Q: What is the target, and where is the site?

A: It is a flavodoxin-like domain-containing protein from Bacillota. The site combines a helical face rich in methionine and leucine with neighbouring loops.

Q: The target's sequence is: MKKVVVIYGSKYGTTEKYAKWISEELNCDLFSYKSIKKDNLLNYDTIIYGGGLYAGGVKGISILKNNFEKIKAKDIVIFTCGISDPKDMNNVNQINANINRIFDLQKNKITIFNLRGGIDYSKLTFLHKTMMKMLKKKVENIEEENLTNENREFLDTYGKKVYFMDKTEIRDIADFVKKKMNL

The starting minibinder is: SVEDEIERIVQDAFDKLAAADGNEDKSDIVDDFVDQIRAVLKKDEDMEDEEEDIEYTLQLLDLIVFLLQGRRQ

This is the structural model for those sequences.
Amino acid sequence: MKKVVVIYGSKYGTTEKYAKWISEELNCDLFSYKSIKKDNLLNYDTIIYGGGLYAGGVKGISILKNNFEKIKAKDIVIFTCGISDPKDMNNVNQINANINRIFDLQKNKITIFNLRGGIDYSKLTFLHKTMMKMLKKKVENIEEENLTNENREFLDTYGKKVYFMDKTEIRDIADFVKKKMNL
Amino acid sequence: SVEDEIERIVQDAFDKLAAADGNEDKSDIVDDFVDQIRAVLKKDEDMEDEEEDIEYTLQLLDLIVFLLQGRRQ
Repeated sequence: MKKVVVIYGSKYGTTEKYAKWISEELNCDLFSYKSIKKDNLLNYDTIIYGGGLYAGGVKGISILKNNFEKIKAKDIVIFTCGISDPKDMNNVNQINANINRIFDLQKNKITIFNLRGGIDYSKLTFLHKTMMKMLKKKVENIEEENLTNENREFLDTYGKKVYFMDKTEIRDIADFVKKKMNL
Repeated sequence: SVEDEIERIVQDAFDKLAAADGNEDKSDIVDDFVDQIRAVLKKDEDMEDEEEDIEYTLQLLDLIVFLLQGRRQ
């Protein structure tokens, strides 16, 4: 039987929540990237890795990078989870370019899905509130002609509970994996 | 103030990420940013618990870069 695993690299819950939804839909194994051992990774035919975005890449992606020569013939699916709107192709192109520097997507069979998380300003720590206040001041000083739709959305939603997560997004991932498994 | 120091650290990381042209450069910039944030948090007793949020801090840094530059080339 073909074995599938979902692995996630995030402690904030958005990436983990997507990973849990995918594992439930596929009825497959689920691990945090910190809890799976590399020898167990080799036992799977399909590896789904989900990571939170950061300025230099995807959180925890090193588990794939460090084992890539041993797993590159497997079906590999990556999903990213960030606050930015993944329907904007500029965001998608930058994210995928960063992944391409690691894995050479032209040579290697890796499928990427870009998902959106959320933010709840009532749960921000002092550090995170400070960062967001700085950002708000800077965005407010952008001339109207230079404001992007993302800048406007940020200002309109500032201070509110914003839930961008969409469970239907994992359906595309699950359907893709089911096709690879001939299920 | 601690707030001013955080803003300086974030601004410095943003400016360096704006100037960077490779993954190696960005990784070093991010590591330096984390080290500076941790140093600020350790100086203030009331904020020692915030170190656990480094992953989310990095996601917010990414959002700052995105909104102010519209994703860097």

How do they meet?

A: The binder's first and third helices lie against target F126 to K138, and the third also reaches target Y54, I83 and E150. Every structure and binding effect here is a computational prediction, not a measurement. Each mutant carries swaps in the binder and is compared with the reference, the best design so far.

Q: Y56 touches target Y12, L124 and H128. Is Y56L predicted to improve binding, or is it a liability?

A: It improves binding and becomes the reference. Leucine keeps only H128, while binder Q59 gains a hydrogen bond to the backbone of target C81. The smaller side chain may let the helix settle better.

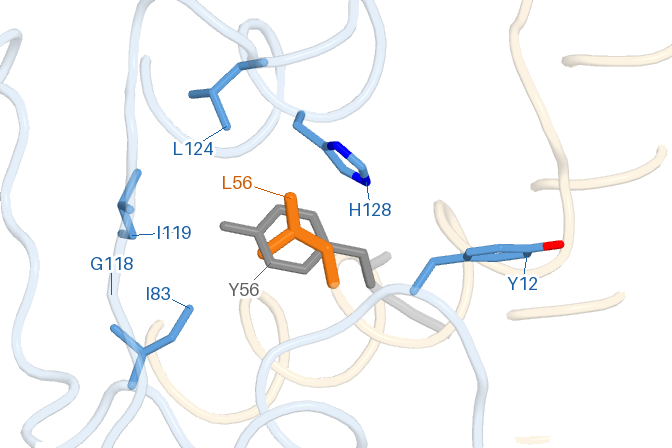
Y56L near target Y12, L124 and H128, with the old side chain gray, the new one orange and target residues blue. These views use one predicted model apiece and draw its polar contacts as dashes; the text goes by what most predictions agree on, which may be fewer bonds.

Q: T57 rests on target L127 and M131 and hydrogen-bonds to H128. Does T57Q represent a predicted improvement?

A: No, a large regression. Glutamine retains only L127, and is probably too long for this close-fitting spot.

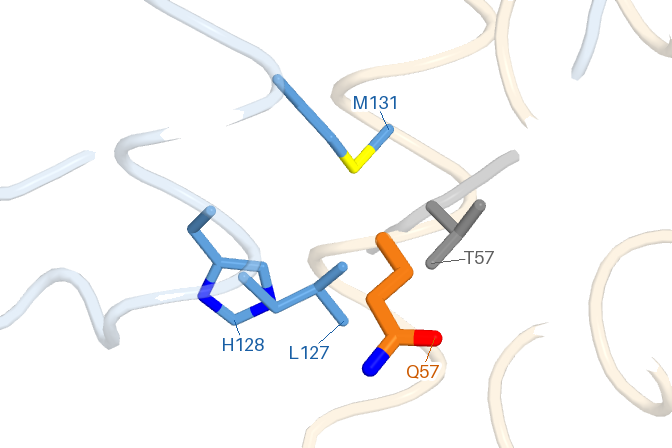
T57Q with target L127, H128 and M131.

Q: Q11 touches target M134 and hydrogen-bonds to K138. Is Q11K a predicted upgrade?

A: No, a downgrade. Lysine keeps M134 but loses the hydrogen bond, and its positive charge may be unwelcome near K138.

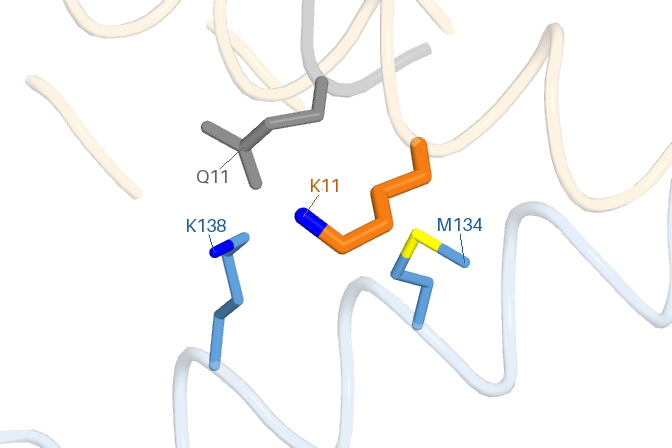
Q11K with target M134 and K138.

Q: L58 leans on target Y54. Say whether L58E hurts or helps predicted binding.

A: Neither, so the reference stays. Glutamate still touches Y54 and adds a salt bridge to target K59, perhaps too exposed to be worth much.

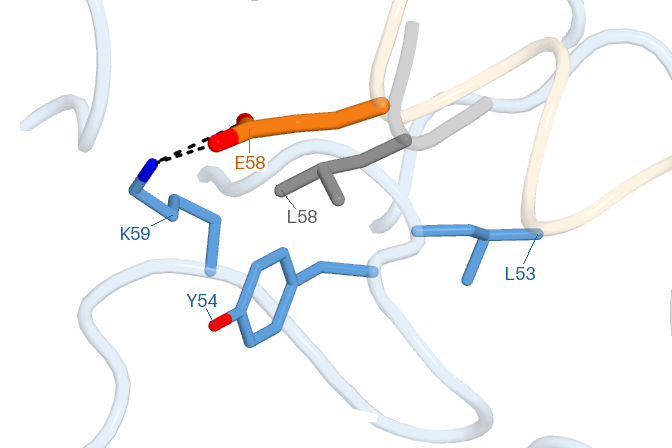
L58E with target L53, Y54 and K59.

Q: Take E7Q, V10W, E51Q and I64W together. E7 touches target M134, V10 touches M131 and M134, E51 pairs with target K34, and I64 touches M131 and L135. Predicted improvement or liability?

A: A serious liability. Q7 adds target T130, W10 loses M134, the salt bridge goes, and W64 spreads to M134 and K138. The tryptophans may crowd the helical face, though no swap is isolated.

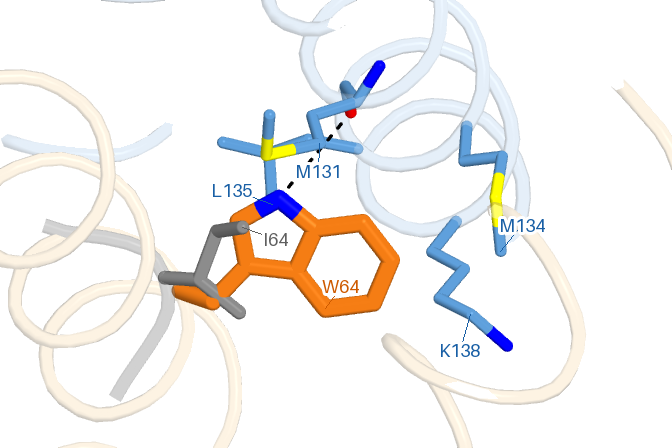
I64W with target M131, M134, L135 and K138.

Q: Consider E55I, L60F, L61F and L63K. E55 hydrogen-bonds to target S10 and T15, L60 touches I83, H128, M131 and M132, L61 grazes M131, and L63 touches I83 and L135. Is this mutant a predicted improvement?

A: No, a large regression, and its placement is too uncertain to read contacts. Lysine in a greasy site is one plausible cause among several.

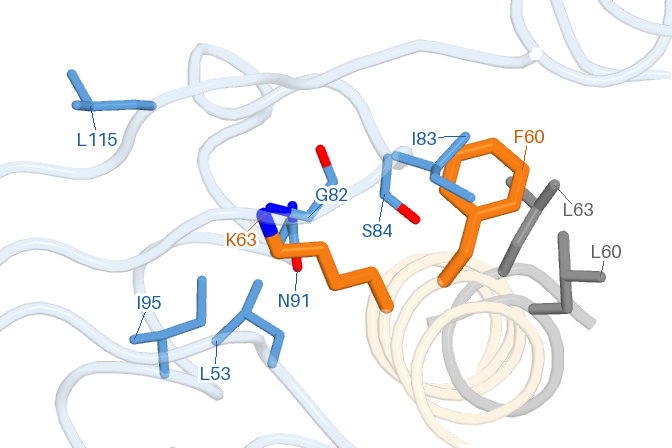
L60F and L63K, laid onto the earlier design's pose, near target L53, I83 and S84.

Q: What about E3N, L41K, E55D and T57A? E3 touches target T130 and pairs with K133, L41 touches target L127, and E55 and T57 bond as described. A predicted upgrade?

A: No, a sideways move. N3 touches target F126, K41 only brushes L127, and D55 pairs with target K59. A57 keeps L127 and M131 without the hydrogen bond, suggesting that small size matters more there, though the other swaps could be compensating.

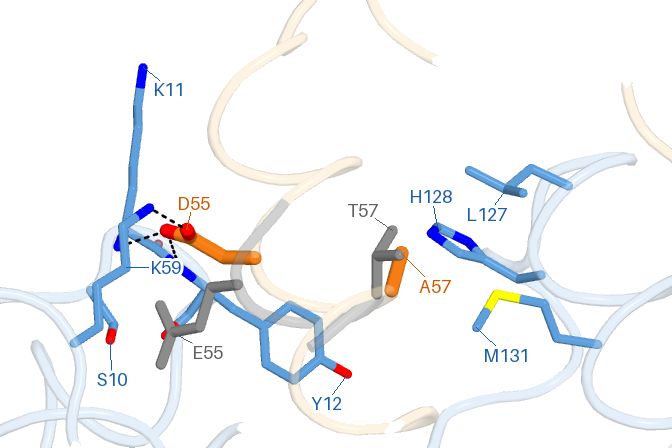
E55D and T57A with target S10, K11, K59, L127, H128 and M131.

Q: Q11 meets target M134 and K138, E52 touches target Y12, L56 touches H128, and L60 nestles beside M131 and M132. Do Q11H, E52R, L56M and L60K hurt or help predicted binding?

A: They hurt badly. H11 loses the hydrogen bond, R52 and M56 keep their partners, and K60 lies among target I119, H128, M131 and M132. Burying that charge is a likely, unisolated cause.

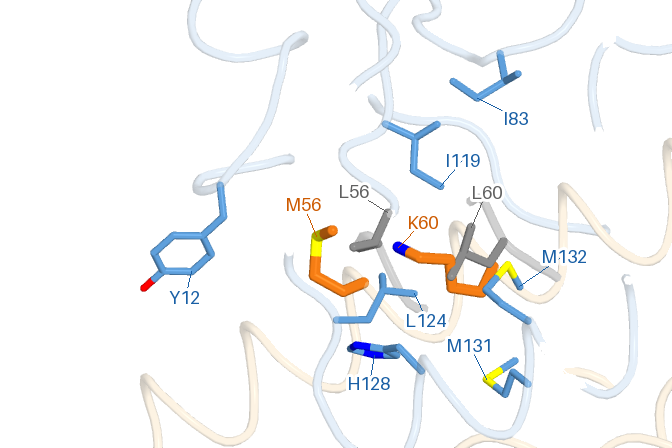
L60K and L56M with target I119, H128, M131 and M132.

Q: Now N23S, S27R, L63Y and L67Q. N23 grazes target R101 and S27 grazes target Y54. L63 touches I83 and L135, while L67 touches L135, E150 and F154 and bonds to N151 through its backbone. Predicted improvement or liability?

A: They improve binding, and all carry into the new reference. The pose shifts. Y63 reaches target I83, S84, M132 and F154, and Q67 adds hydrogen bonds to N151 and the backbone of E150. S23 has no lasting contact, and R27 sits near the like-charged R101. Fuller packing and new hydrogen bonds probably explain the gain, but the credit can't be divided.

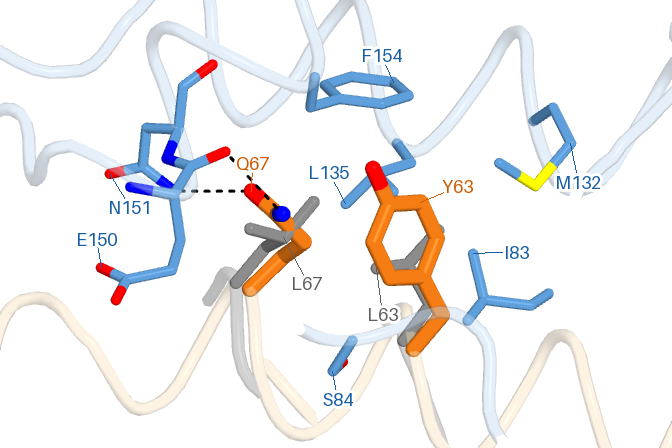
L67Q and L63Y with target I83, S84, M132, E150, N151 and F154.

Q: R71, in the binder's tail, grazes target T148. Is R71G a predicted improvement?

A: No, binding is neither better nor worse. Glycine is just as peripheral, so the side chain seems dispensable.

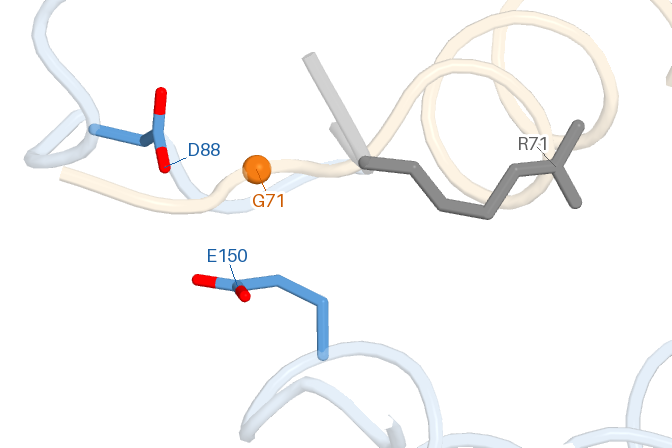
R71G, with the old binder laid onto the new pose, near target D88 and E150.

Q: I64 sits against target M131, M132 and L135. Is I64K a predicted upgrade?

A: No, a steep downgrade. Lysine leaves both methionines and lies by L135 and the like-charged K138. The pose shifts, and binder Y63 loses target S84 and M132. This patch apparently needs a nonpolar partner.

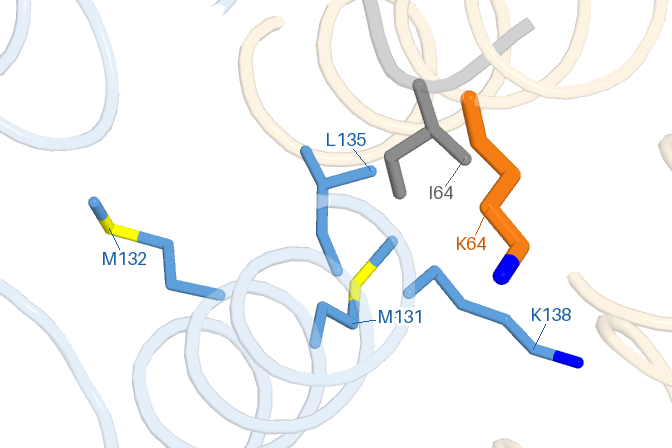
I64K with target M131, M132, L135 and K138.

Q: F33, on the second helix, touches target M131. Does F33H hurt or help predicted binding?

A: It hurts greatly. Histidine has no lasting target contact, and binder E7, V10 and F14 lose contacts too. Phenylalanine may brace the helix bundle as well as meeting M131.

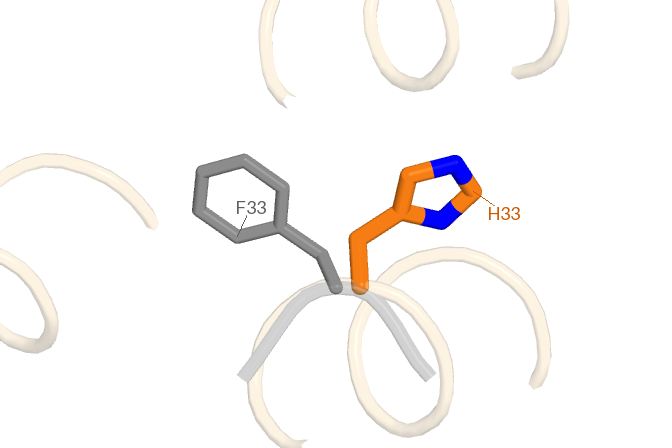
F33H, with the old binder laid onto the new pose and no target residue close enough to draw.

Q: Take I6H, L56M, Q67D and L68I. I6 touches target F126 and L127, L56 touches H128, Q67 bonds to E150 and N151, and L68 touches L135. Predicted improvement or liability?

A: A major liability. H6 loses L127, M56 adds L124, and I68 only skims L135. D67 keeps a hydrogen bond to N151 but brings negative charge beside E150, which may contribute.

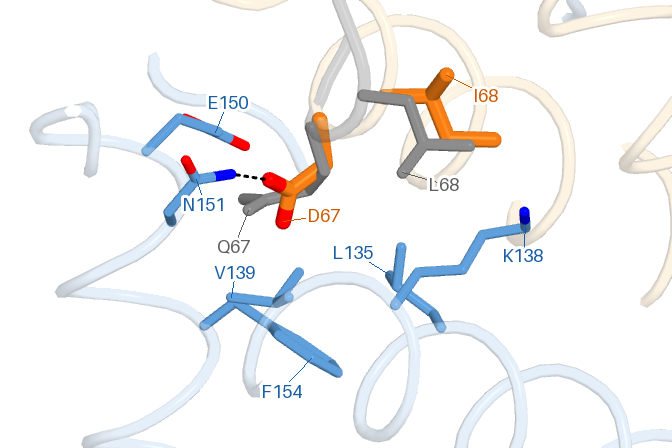
Q67D and L68I with target L135, E150, N151 and F154.

Q: Y63 touches target I83, S84, M132 and F154. Is Y63G a predicted improvement?

A: No, a large regression. Glycine scarcely reaches S84. It probably leaves a cavity and may weaken the helix.

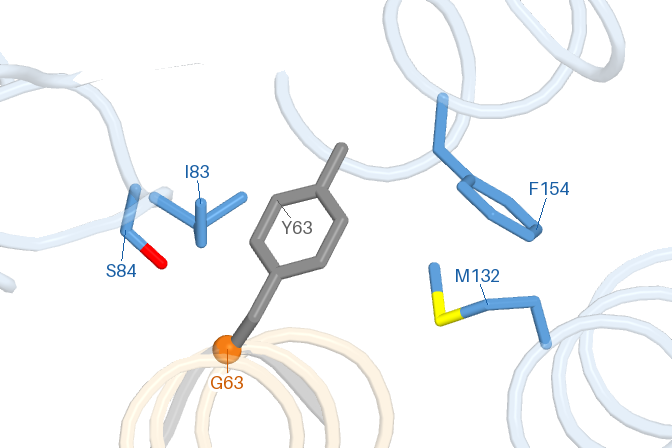
Y63G with target I83, S84, M132 and F154.

Q: F66 spans target S84, D88, N90, N91 and E150. Is F66V a predicted upgrade?

A: No, a sideways move. Valine keeps only S84, so the ring seems to gain little from this polar rim.

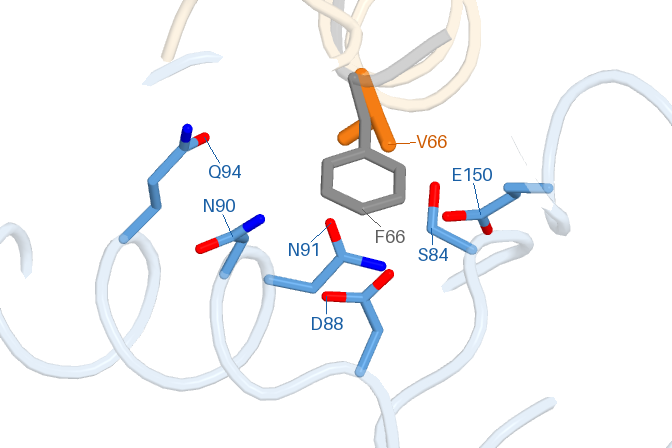
F66V with target S84, D88, N90, N91 and E150.

Q: F33 touches target M131, E55 touches target S10, L56 touches H128, and Y63 lies between I83 and F154. Do F33W, E55D, L56M and Y63E hurt or help predicted binding?

A: They hurt badly. W33 hardly meets M131, D55 hydrogen-bonds to target S10 and K11, M56 adds L124, and E63 keeps only I83. Positions 33 and 63 are the likeliest causes, since each has proved sensitive alone.

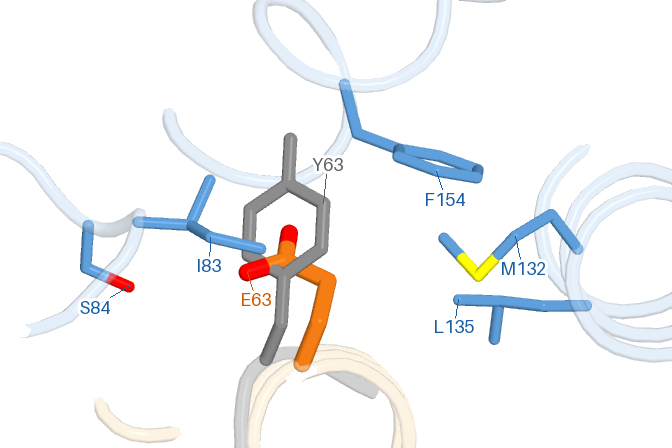
Y63E with target I83, S84, M132, L135 and F154.

Q: L61 touches target M131. Is L61F a predicted improvement or a liability?

A: Neither, it's neutral. Phenylalanine also meets M131, so there seems to be room for either.

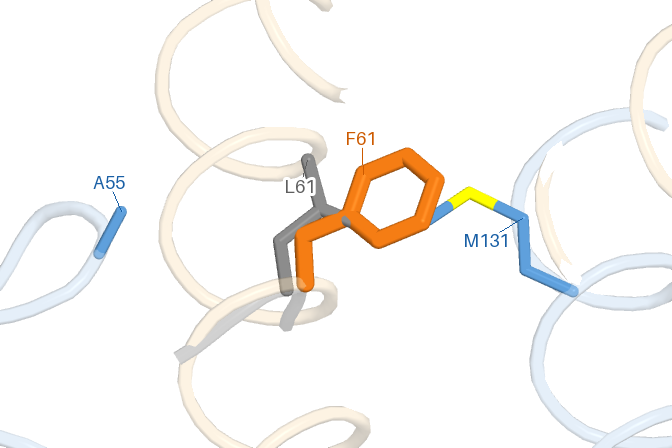
L61F with target A55 and M131.

Q: D15 forms a salt bridge with target K138. Is D15T a predicted improvement?

A: No, binding is about the same. Threonine has no lasting contact, suggesting that the bridge adds little.

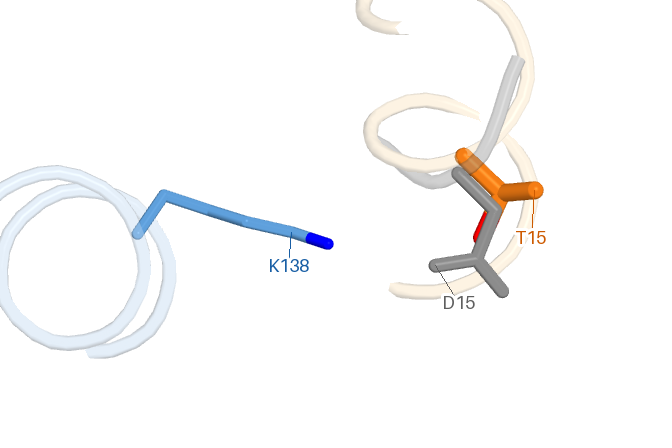
D15T with target K138.

Q: Which design is best overall?

A: The one carrying Y56L, N23S, S27R, L63Y and L67Q. It is predicted to bind far better than the start, with a confidently modelled interface.

Its sequence is: SVEDEIERIVQDAFDKLAAADGSEDKRDIVDDFVDQIRAVLKKDEDMEDEEEDIELTLQLLDYIVFQLQGRRQ

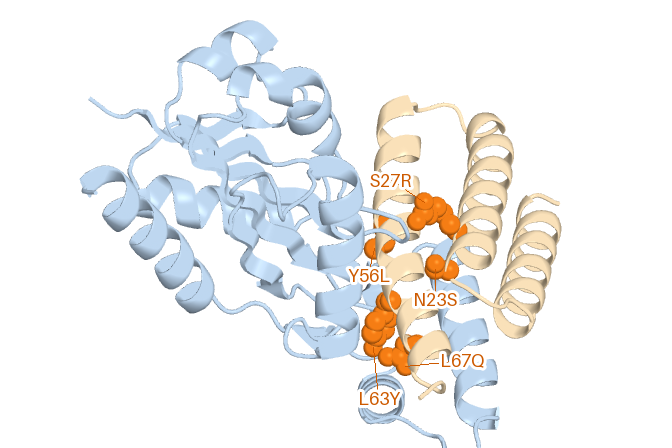
The final complex, target pale blue and binder pale orange, with side chains that differ from the start as orange spheres.

Q: What does this target want from a binder?

A: The predictions favor nonpolar cover for target M131, M132 and L135, supplied by binder F33, L60 and I64, with I6 and V10 alongside on the same helical face. Near target H128, they favor leucine over tyrosine at binder position 56 and a small residue at 57. They favor a large side chain such as tyrosine at 63, reaching target I83 and F154, and glutamine at 67, bonding to E150 and N151, although those two arrived together.

Binder positions 15, 58, 61, 66 and 71 tolerate the swaps tried, and salt bridges at the rim seem to matter little. The predictions argue against lysine at 11 or 64, histidine at 33, glutamine at 57 and glycine at 63. Less certainly, since the swaps came in groups, they disfavor charge at 60, 63 or 67 and tryptophan at 10, 33 or 64.